Interviewer: The target is a FixJ family two-component response regulator: MTENSTGDVLALIPYDMQRSMRYLVNAVVGVLTICDNADDFAQHSRQKIYAVALIPASLPTQEWWTLWGLLSTMEPQPSILVYTLSSDFPMWSAVLEAGGFDVLVAPFTEVNLRTAVESATNYFYQRLTY

The starting antibody Fv, with heavy (HC) and light (LC) chains each numbered sequentially: VH: QVQLQQSGTELKKPGASVKISCKATGYIFAMFYIEWIKQRPGHGLEWIGEIYPYNGYANYNENFKGKATFTANTSSNTVYMQLSSLTSEDSAVYYCARKGGPNVLKYWGQGTLVTVSA VL: DIVMTQSQKFMSTSVGDRVSVTCKASQNIYRYLAWYQEKPGQSPKTLIYSATTRDSGVPDRFTGSASGTDFTLTITNVQSEDLAEYFCQQTLSRRLTFGGGTKLEIK

This is the structural model for those sequences.
């Protein structure tokens, strides 16, 4: 369940987010780096190329804007998946307009996470091939 | 609907400076870098640089360091580019633009003509 | 720097014709290429991104293709409103670079 279904994923899953989210992501993603905060995310983002960035919608405002600015500078830019516990994510359309790949709304299942990550991975690598 | 409205035509003498504005409407201003592009007839388009309005971080094309300076005013949803020590080589149309997905310049200002002559 | 070259500076065609605008990158840019249309008196408008994907609202007579570092914008059934300058741009690097442009004249 590695190179053929998902690429390298850099995920920000704050420690106080559910253990279930960390468990689900580990179950569906073959090559995964999990970060607890935006600073840790920034550090890892500079170390290698990632196909998918998985980030939460619910961060403090300053942290979210700083993270979003960072994502815009990654080269090549990963496919960006934003996940939210709320069906009422006011920035959903802005995320997609800014080049985000998709917004994933709870409840999260192994199936919907796998589908989203695989689709995001395929989108990233399609831009690398003819 | 996203709009980028630039300030008007500028006529300047060599050695002067000019400040071009780009007012953004229709989207979350702080969320997107604003790109600056120079267009001279026969020379095509050149990327000058970009600014992230949330925190004012600017990334300049090396060829324009010292020439161009970007600032942002988040209360007015406006970014600025100042060009210093103007020469005839600075005569051009200047665009502000915003990236859309995936990493393309989707929205463009109407352009600002700067003419530098003695 | 990634140099983008449009070798044809001018092209002339007629309504109903098929025309192809070419662009070459100095290195592999994969599918990170966009095409823009700049009509007289108007600012540039995105036509194609990711080498082959039309932006929303762009007629299907505009088609992008790629082979290695050679990229092509093909316009079929050319219309009088297609009078414009066409630019390619690589989107791989933050340091954006553009082709020199191709002016399309329509008789």
């Amino acid at each position: 369940m590695t190179e053929n279904s998902t690429g390298d994923v850099l995920a920000l899953i704050p420690y106080d987010m559910q253990r279930s989210m960390r468990y689900l992501v580990n179950a569906v993603v073959g090559v995964l780096t999990i970060c607890d905060n935006a600073d840790d995310f920034a550090q890892h983002s500079r170390q290698k190329i990632y196909a998918v960035a998985l980030i939460p919608a619910s961060l403090p405002t300053q942290e979210w804007w700083t993270l979003w600015g960072l994502l815009s500078t990654m080269e090549p830019q990963p496919s960006i998946l934003v996940y939210t516990l709320s069906s009422d994510f006011p920035m959903w359309s802005a995320v997609l307009e800014a080049g985000g790949f998709d917004v994933l709304v709870a409840p999260f299942t192994e199936v919907n996470l796998r589908t989203a990550v695989e689709s995001a991975t395929n989108y990233f690598y399609q831009r690398l091939t003819y | 609907q996203v709009q980028l409205q630039q300030s008007g035509t500028e006529l300047k003498k060599p050695g002067a400076s000019v400040k071009i504005s780009c007012k953004a409407t229709g989207y979350i201003f702080a969320m997107f870098y604003i790109e600056w592009i120079k267009q001279r007839p026969g020379h095509g388009l050149e990327w000058i640089g970009e600014i992230y309005p949330y925190n004012g971080y600017a990334n300049y094309n090396e060829n324009f360091k010292g020439k161009a300076t970007f600032t942002a005013n988040t209360s007015s949803n406006t970014v600025y580019m100042q060009l210093s020590s103007l020469t005839s080589e600075d005569s051009a149309v200047y665009y502000c633009a915003r990236k859309g997905g995936p990493n393309v310049l989707k929205y463009w200002g109407q352009g600002t003509l700067v003419t530098v002559s003695a | 720097d990634i140099v983008m070259t449009q070798s044809q500076k001018f092209m002339s065609t007629s309504v109903g014709d098929r025309v192809s605008v070419t662009c070459k990158a100095s290195q592999n840019i994969y599918r990170y290429l966009a095409w823009y249309q700049e009509k007289p008196g108007q600012s540039p408008k995105t036509l194609i991104y990711s080498a082959t994907t039309r932006d929303s609202g762009v007629p299907d007579r505009f088609t992008g293709s790629a082979s290695g570092t050679d990229f092509t914008l093909t316009i079929t059934n050319v219309q009088s409103e297609d009078l414009a300058e066409y630019f390619c741009q690589q989107t791989l690097s933050r340091r954006l670079t553009f082709g020199g442009g191709t002016k399309l004249e329509i008789k």

Designer: Every structure and outcome here is computed rather than measured.

Interviewer: Which way does HC Tyr54→Phe / LC Tyr30→Thr / LC Ser93→Pro push predicted binding?

Designer: It stays about level. HC Phe54 keeps tyrosine's packing on target Gln62 and Trp65. LC Thr30 trades target Leu128 for Tyr130, and LC Pro93 meets target Gln77, while LC Arg31 loses target Arg127. Gains and losses may cancel.

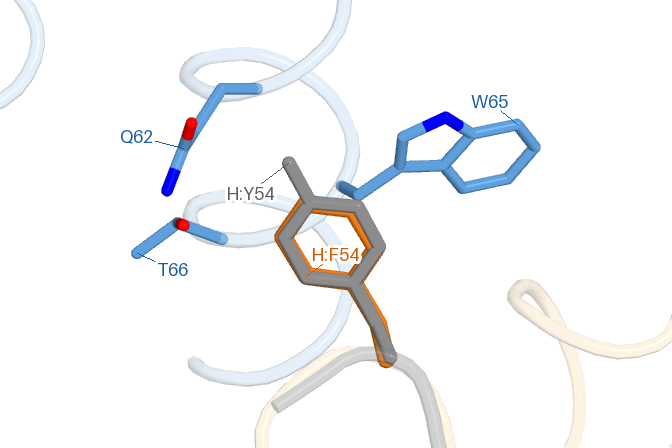
HC Tyr54→Phe near target Gln62, Trp65 and Thr66, with the old side chain gray, the new orange and the target blue. These views use one predicted model apiece and draw its polar contacts as dashes; some don't hold up in repeat predictions, and the text doesn't count them.

Interviewer: Does HC Tyr52→Leu improve predicted affinity?

Designer: No, it is poorer. The tyrosine packs against target Trp65 and Gly69 and hydrogen-bonds to their backbones. With leucine, no reliable pose emerges. A flat ring may suit the helix surface that glycine exposes.

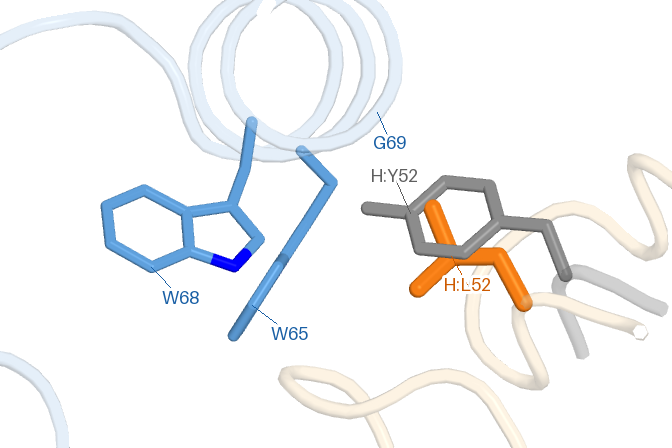
HC Tyr52→Leu near target Trp65, Trp68 and Gly69.

Interviewer: Is HC Tyr33→Val expected to enhance or reduce affinity?

Designer: To enhance it greatly, so we keep it. Tyrosine rests on target Gly69, Ser72 and Thr73, whereas valine only grazes the last two. The binder shifts, bringing HC Ala30, Met31 and Phe32 against target Trp65, Ala98 and Ala94, respectively. That hydrophobic packing may outweigh the contacts lost.

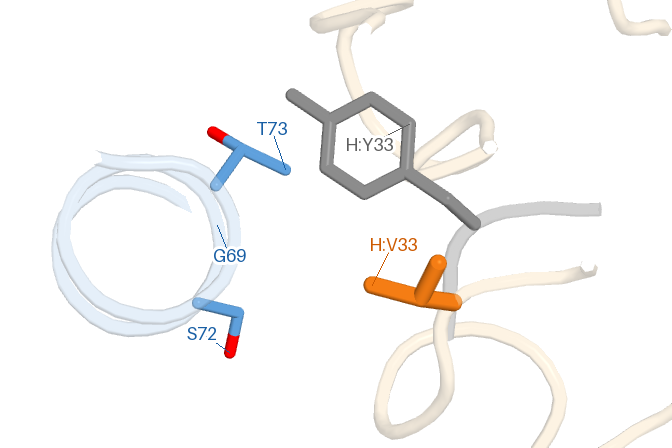
HC Tyr33→Val near target Gly69, Ser72 and Thr73.

Interviewer: True or false: HC Asn59→Lys / HC Arg98→Lys / LC Arg94→Glu would favor binding.

Designer: False; predicted binding is far worse. HC Lys98 preserves the salt bridge to target Glu97, and HC Lys59 moves a hydrogen bond from target Thr73's backbone to Ser72's. LC Glu94 pairs with target Arg127 but forfeits arginine's bridge to Glu75 and its bonds to the backbone of Ser72 through Met74. The charge reversal is a plausible culprit, though it isn't tested alone.

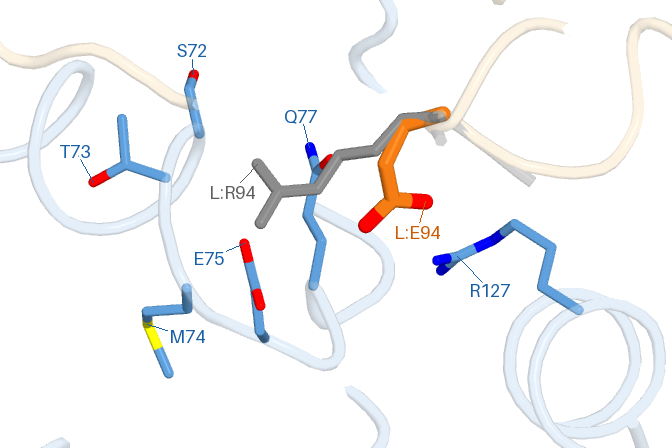
LC Arg94→Glu near target Ser72 through Glu75, Gln77 and Arg127.

Interviewer: Where does HC Pro102→Tyr take modelled binding?

Designer: Upward, and it joins the best design so far. This CDR-H3 proline brushes target Leu96, Gly99 and Tyr123, while tyrosine makes no lasting contact, and HC Tyr57 and Asn59 lose contacts too. The contacts don't explain the gain.

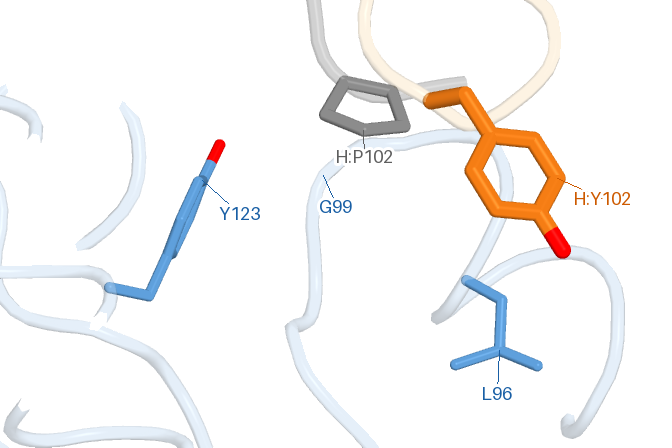
HC Pro102→Tyr near target Leu96, Gly99 and Tyr123.

Interviewer: Does HC Met31→Phe / HC Gly101→Phe / HC Asn103→Thr give better computed affinity?

Designer: No, much poorer, with no dependable pose. HC Met31 nestles among target Trp65, Trp68, Met91, Ala94, Val95 and Ala98, where a rigid ring may fit badly. HC Gly101 shares a backbone hydrogen bond with target Glu97, which added bulk could disturb. HC Asn103 has no stable contact to lose.

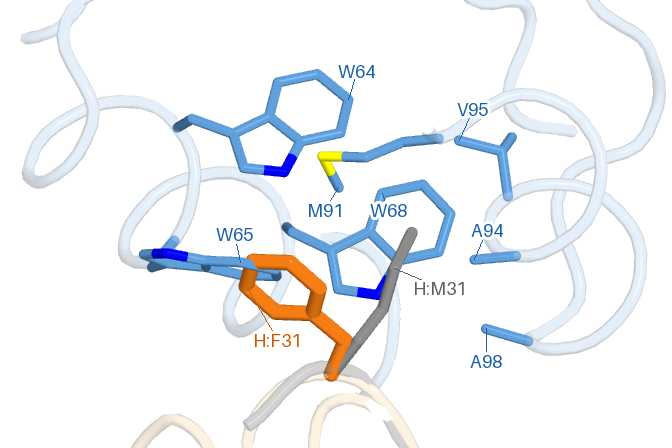
HC Met31→Phe, with the variant overlaid on the earlier pose, among target Trp65, Trp68, Met91 and Val95.

Interviewer: Should we expect LC Tyr30→Gln to raise or lower affinity?

Designer: To lower it. Glutamine replaces ring packing on target Gln126 with a hydrogen bond, but LC Tyr32 loses its own bond to that residue. The variant seems to give up packing just to relocate a bond.

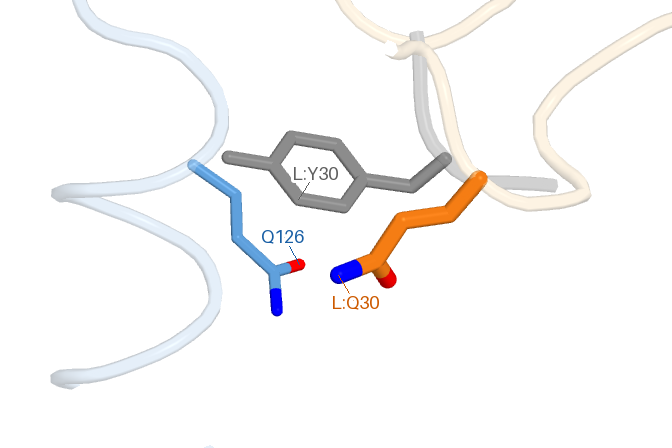
LC Tyr30→Gln beside target Gln126.

Interviewer: True or false: HC Ala30→Ile / HC Val33→Trp / HC Tyr52→Phe would help binding.

Designer: True, as predicted, and all three carry forward. HC Ile30 packs on target Trp65, which alanine hardly reaches. Where valine has no steady contact, HC Trp33 lies against target Ser72 and Thr73 and hydrogen-bonds to Ser72's backbone, so this position can hold a large residue. HC Phe52 gives up the bond to target Trp65 and covers Gly69, Ser72 and Thr73. No single change can claim the credit.

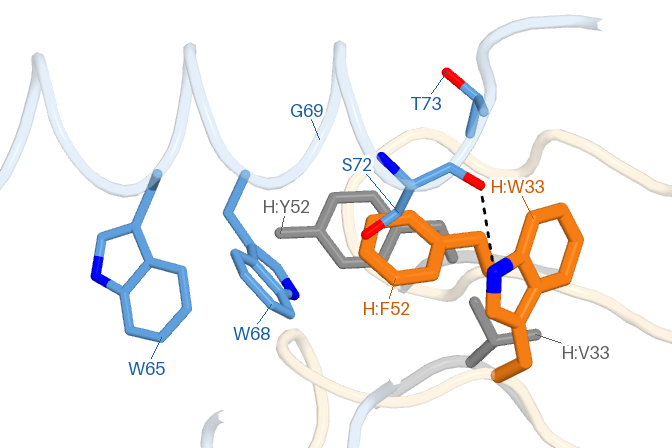
HC Tyr52→Phe and HC Val33→Trp near target Trp65, Trp68, Gly69, Ser72 and Thr73.

Interviewer: In which direction does HC Gly100→Asn move predicted binding?

Designer: Sharply downward. Both residues skim target Glu97, asparagine also brushes Ala98, and LC Arg94 loses its bond to target Ser72. That seems little for such a drop; perhaps CDR-H3 needs glycine's backbone freedom.

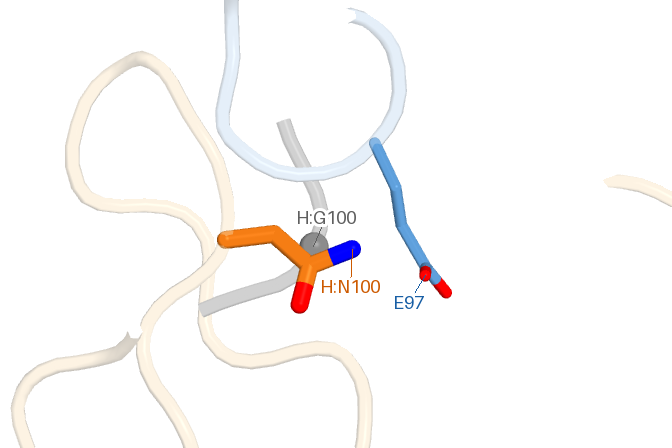
HC Gly100→Asn near target Glu97, with the old binder overlaid on the new pose.

Interviewer: Does HC Ile30→Leu / HC Phe32→Ile / LC Tyr30→Ile beat the best design so far in predicted affinity?

Designer: No, it falls far short, and the pose becomes uncertain. The original residues pack on three sites: HC Ile30 on target Trp65, HC Phe32 on Ala94, Glu97 and Ala98, and LC Tyr30 on Gln126. The replacements are all hydrophobic, suggesting that shape matters too.

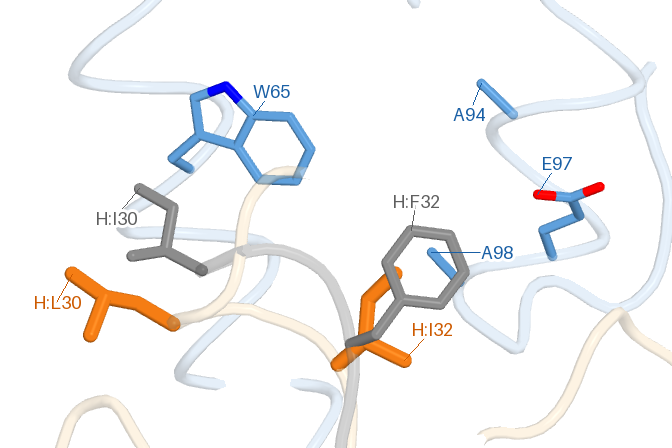
HC Phe32→Ile and HC Ile30→Leu near target Trp65, Ala94, Glu97 and Ala98.

Interviewer: Is HC Phe32→Met expected to strengthen or weaken affinity?

Designer: To weaken it greatly. Methionine keeps target Glu97 and Ala98 but misses Ala94, and neighboring HC Met31 loses target Met91. A broad ring probably covers the small alanines better and may steady its neighbor.

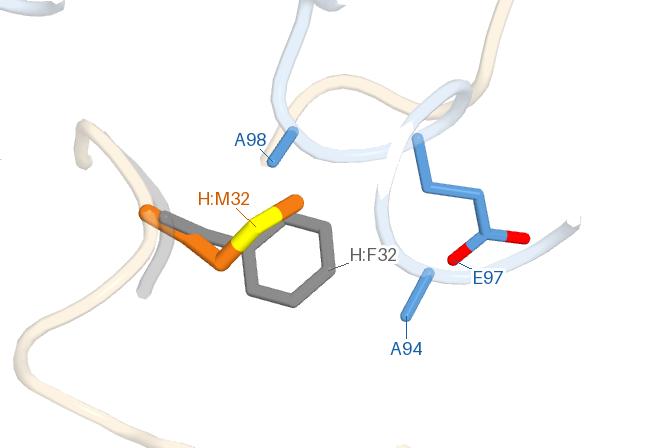
HC Phe32→Met near target Ala94, Glu97 and Ala98.

Interviewer: True or false: HC Tyr54→Asn / HC Gly100→Asn / LC Thr52→Ser would favor binding.

Designer: False; modelled binding is much weaker. HC Asn54 still touches target Trp65, HC Asn100 grazes Glu97, and LC position 52 still has no firm contact. HC Gly101 gains a backbone bond to target Glu97, while HC Trp33 loses its bond to Ser72. HC Gly100→Asn is very costly alone and could account for this.

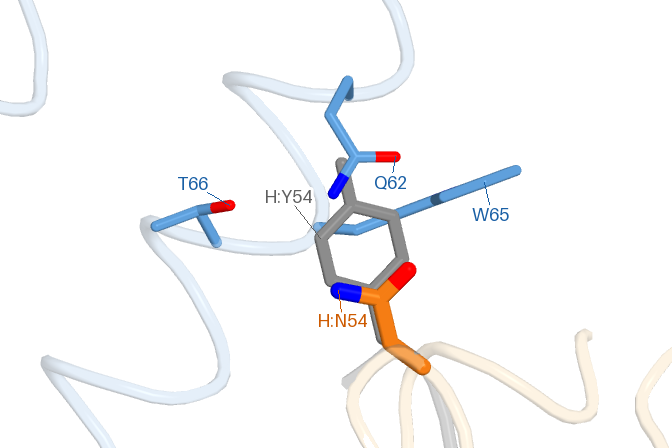
HC Tyr54→Asn near target Gln62, Trp65 and Thr66, with the old binder overlaid on the new pose.

Interviewer: Which way does HC Tyr54→Asn / HC Gly100→Asn / HC Lys106→Ala send predicted binding?

Designer: Far downward, leaving no trustworthy pose. HC Lys106 has no steady target contact to give up, and HC Tyr54's ring is gone from target Trp65, but the missing glycine near Glu97 again clouds any verdict on those two changes.

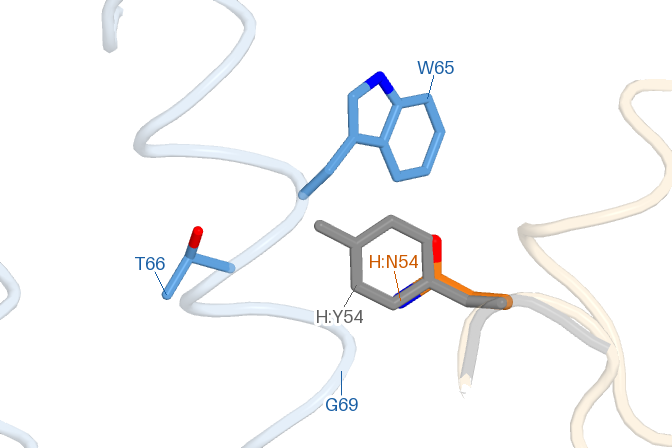
HC Tyr54→Asn, with the variant overlaid on the earlier pose, near target Trp65, Thr66 and Gly69.

Interviewer: Does LC Ser93→Thr bring better predicted affinity?

Designer: No, about equal, so serine stays. It packs on and hydrogen-bonds to target Tyr130, whereas threonine merely brushes Arg127. That bond appears dispensable.

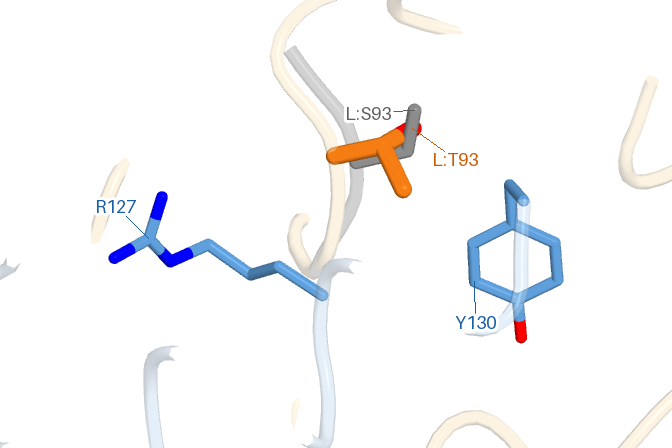
LC Ser93→Thr near target Arg127 and Tyr130.

Interviewer: Which design comes out best overall?

Designer: The one carrying HC Ala30→Ile / HC Tyr33→Trp / HC Tyr52→Phe / HC Pro102→Tyr. It has a confidently modelled interface and is predicted to bind far better than the start: VH: QVQLQQSGTELKKPGASVKISCKATGYIFIMFWIEWIKQRPGHGLEWIGEIFPYNGYANYNENFKGKATFTANTSSNTVYMQLSSLTSEDSAVYYCARKGGYNVLKYWGQGTLVTVSA VL: DIVMTQSQKFMSTSVGDRVSVTCKASQNIYRYLAWYQEKPGQSPKTLIYSATTRDSGVPDRFTGSASGTDFTLTITNVQSEDLAEYFCQQTLSRRLTFGGGTKLEIK

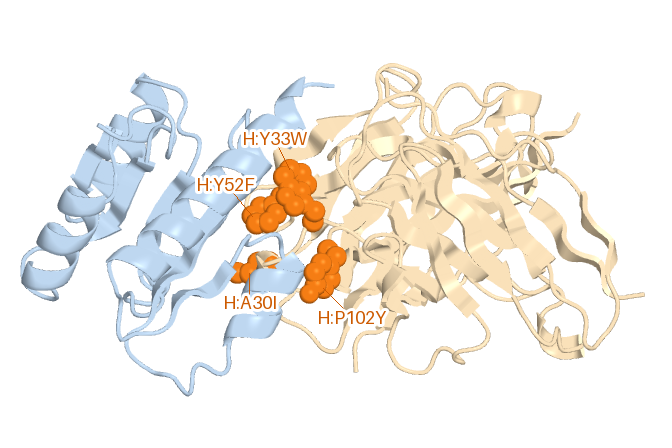
The final complex, with the target pale blue, the binder pale orange and side chains differing from the start as orange spheres.

Interviewer: What does this target want from a binder?

Designer: The predictions favor hydrophobic cover for its helices. HC Ile28, Ile30 and Tyr54 surround target Trp65, flexible HC Met31 reaches between Trp68 and Val95, and aromatic HC Phe32 covers Ala94 and Ala98. HC Trp33 and Phe52, favored together with Ile30, lie over target Ser72 and Thr73.

On the polar side, the best design pairs HC Arg98 with target Glu97, LC Arg94 with Ser72's backbone, and LC Tyr30 and Tyr32 with Gln126. Tyrosine is favored over proline at HC 102 for unclear reasons, and LC 93 seems tolerant.

The predictions argue against removing the rings at HC 32, HC 52 or LC 30, and against asparagine in place of HC Gly100. Less certainly, since they come only in combinations, avoid phenylalanine at HC 31 or 101 and a negative charge at LC 94.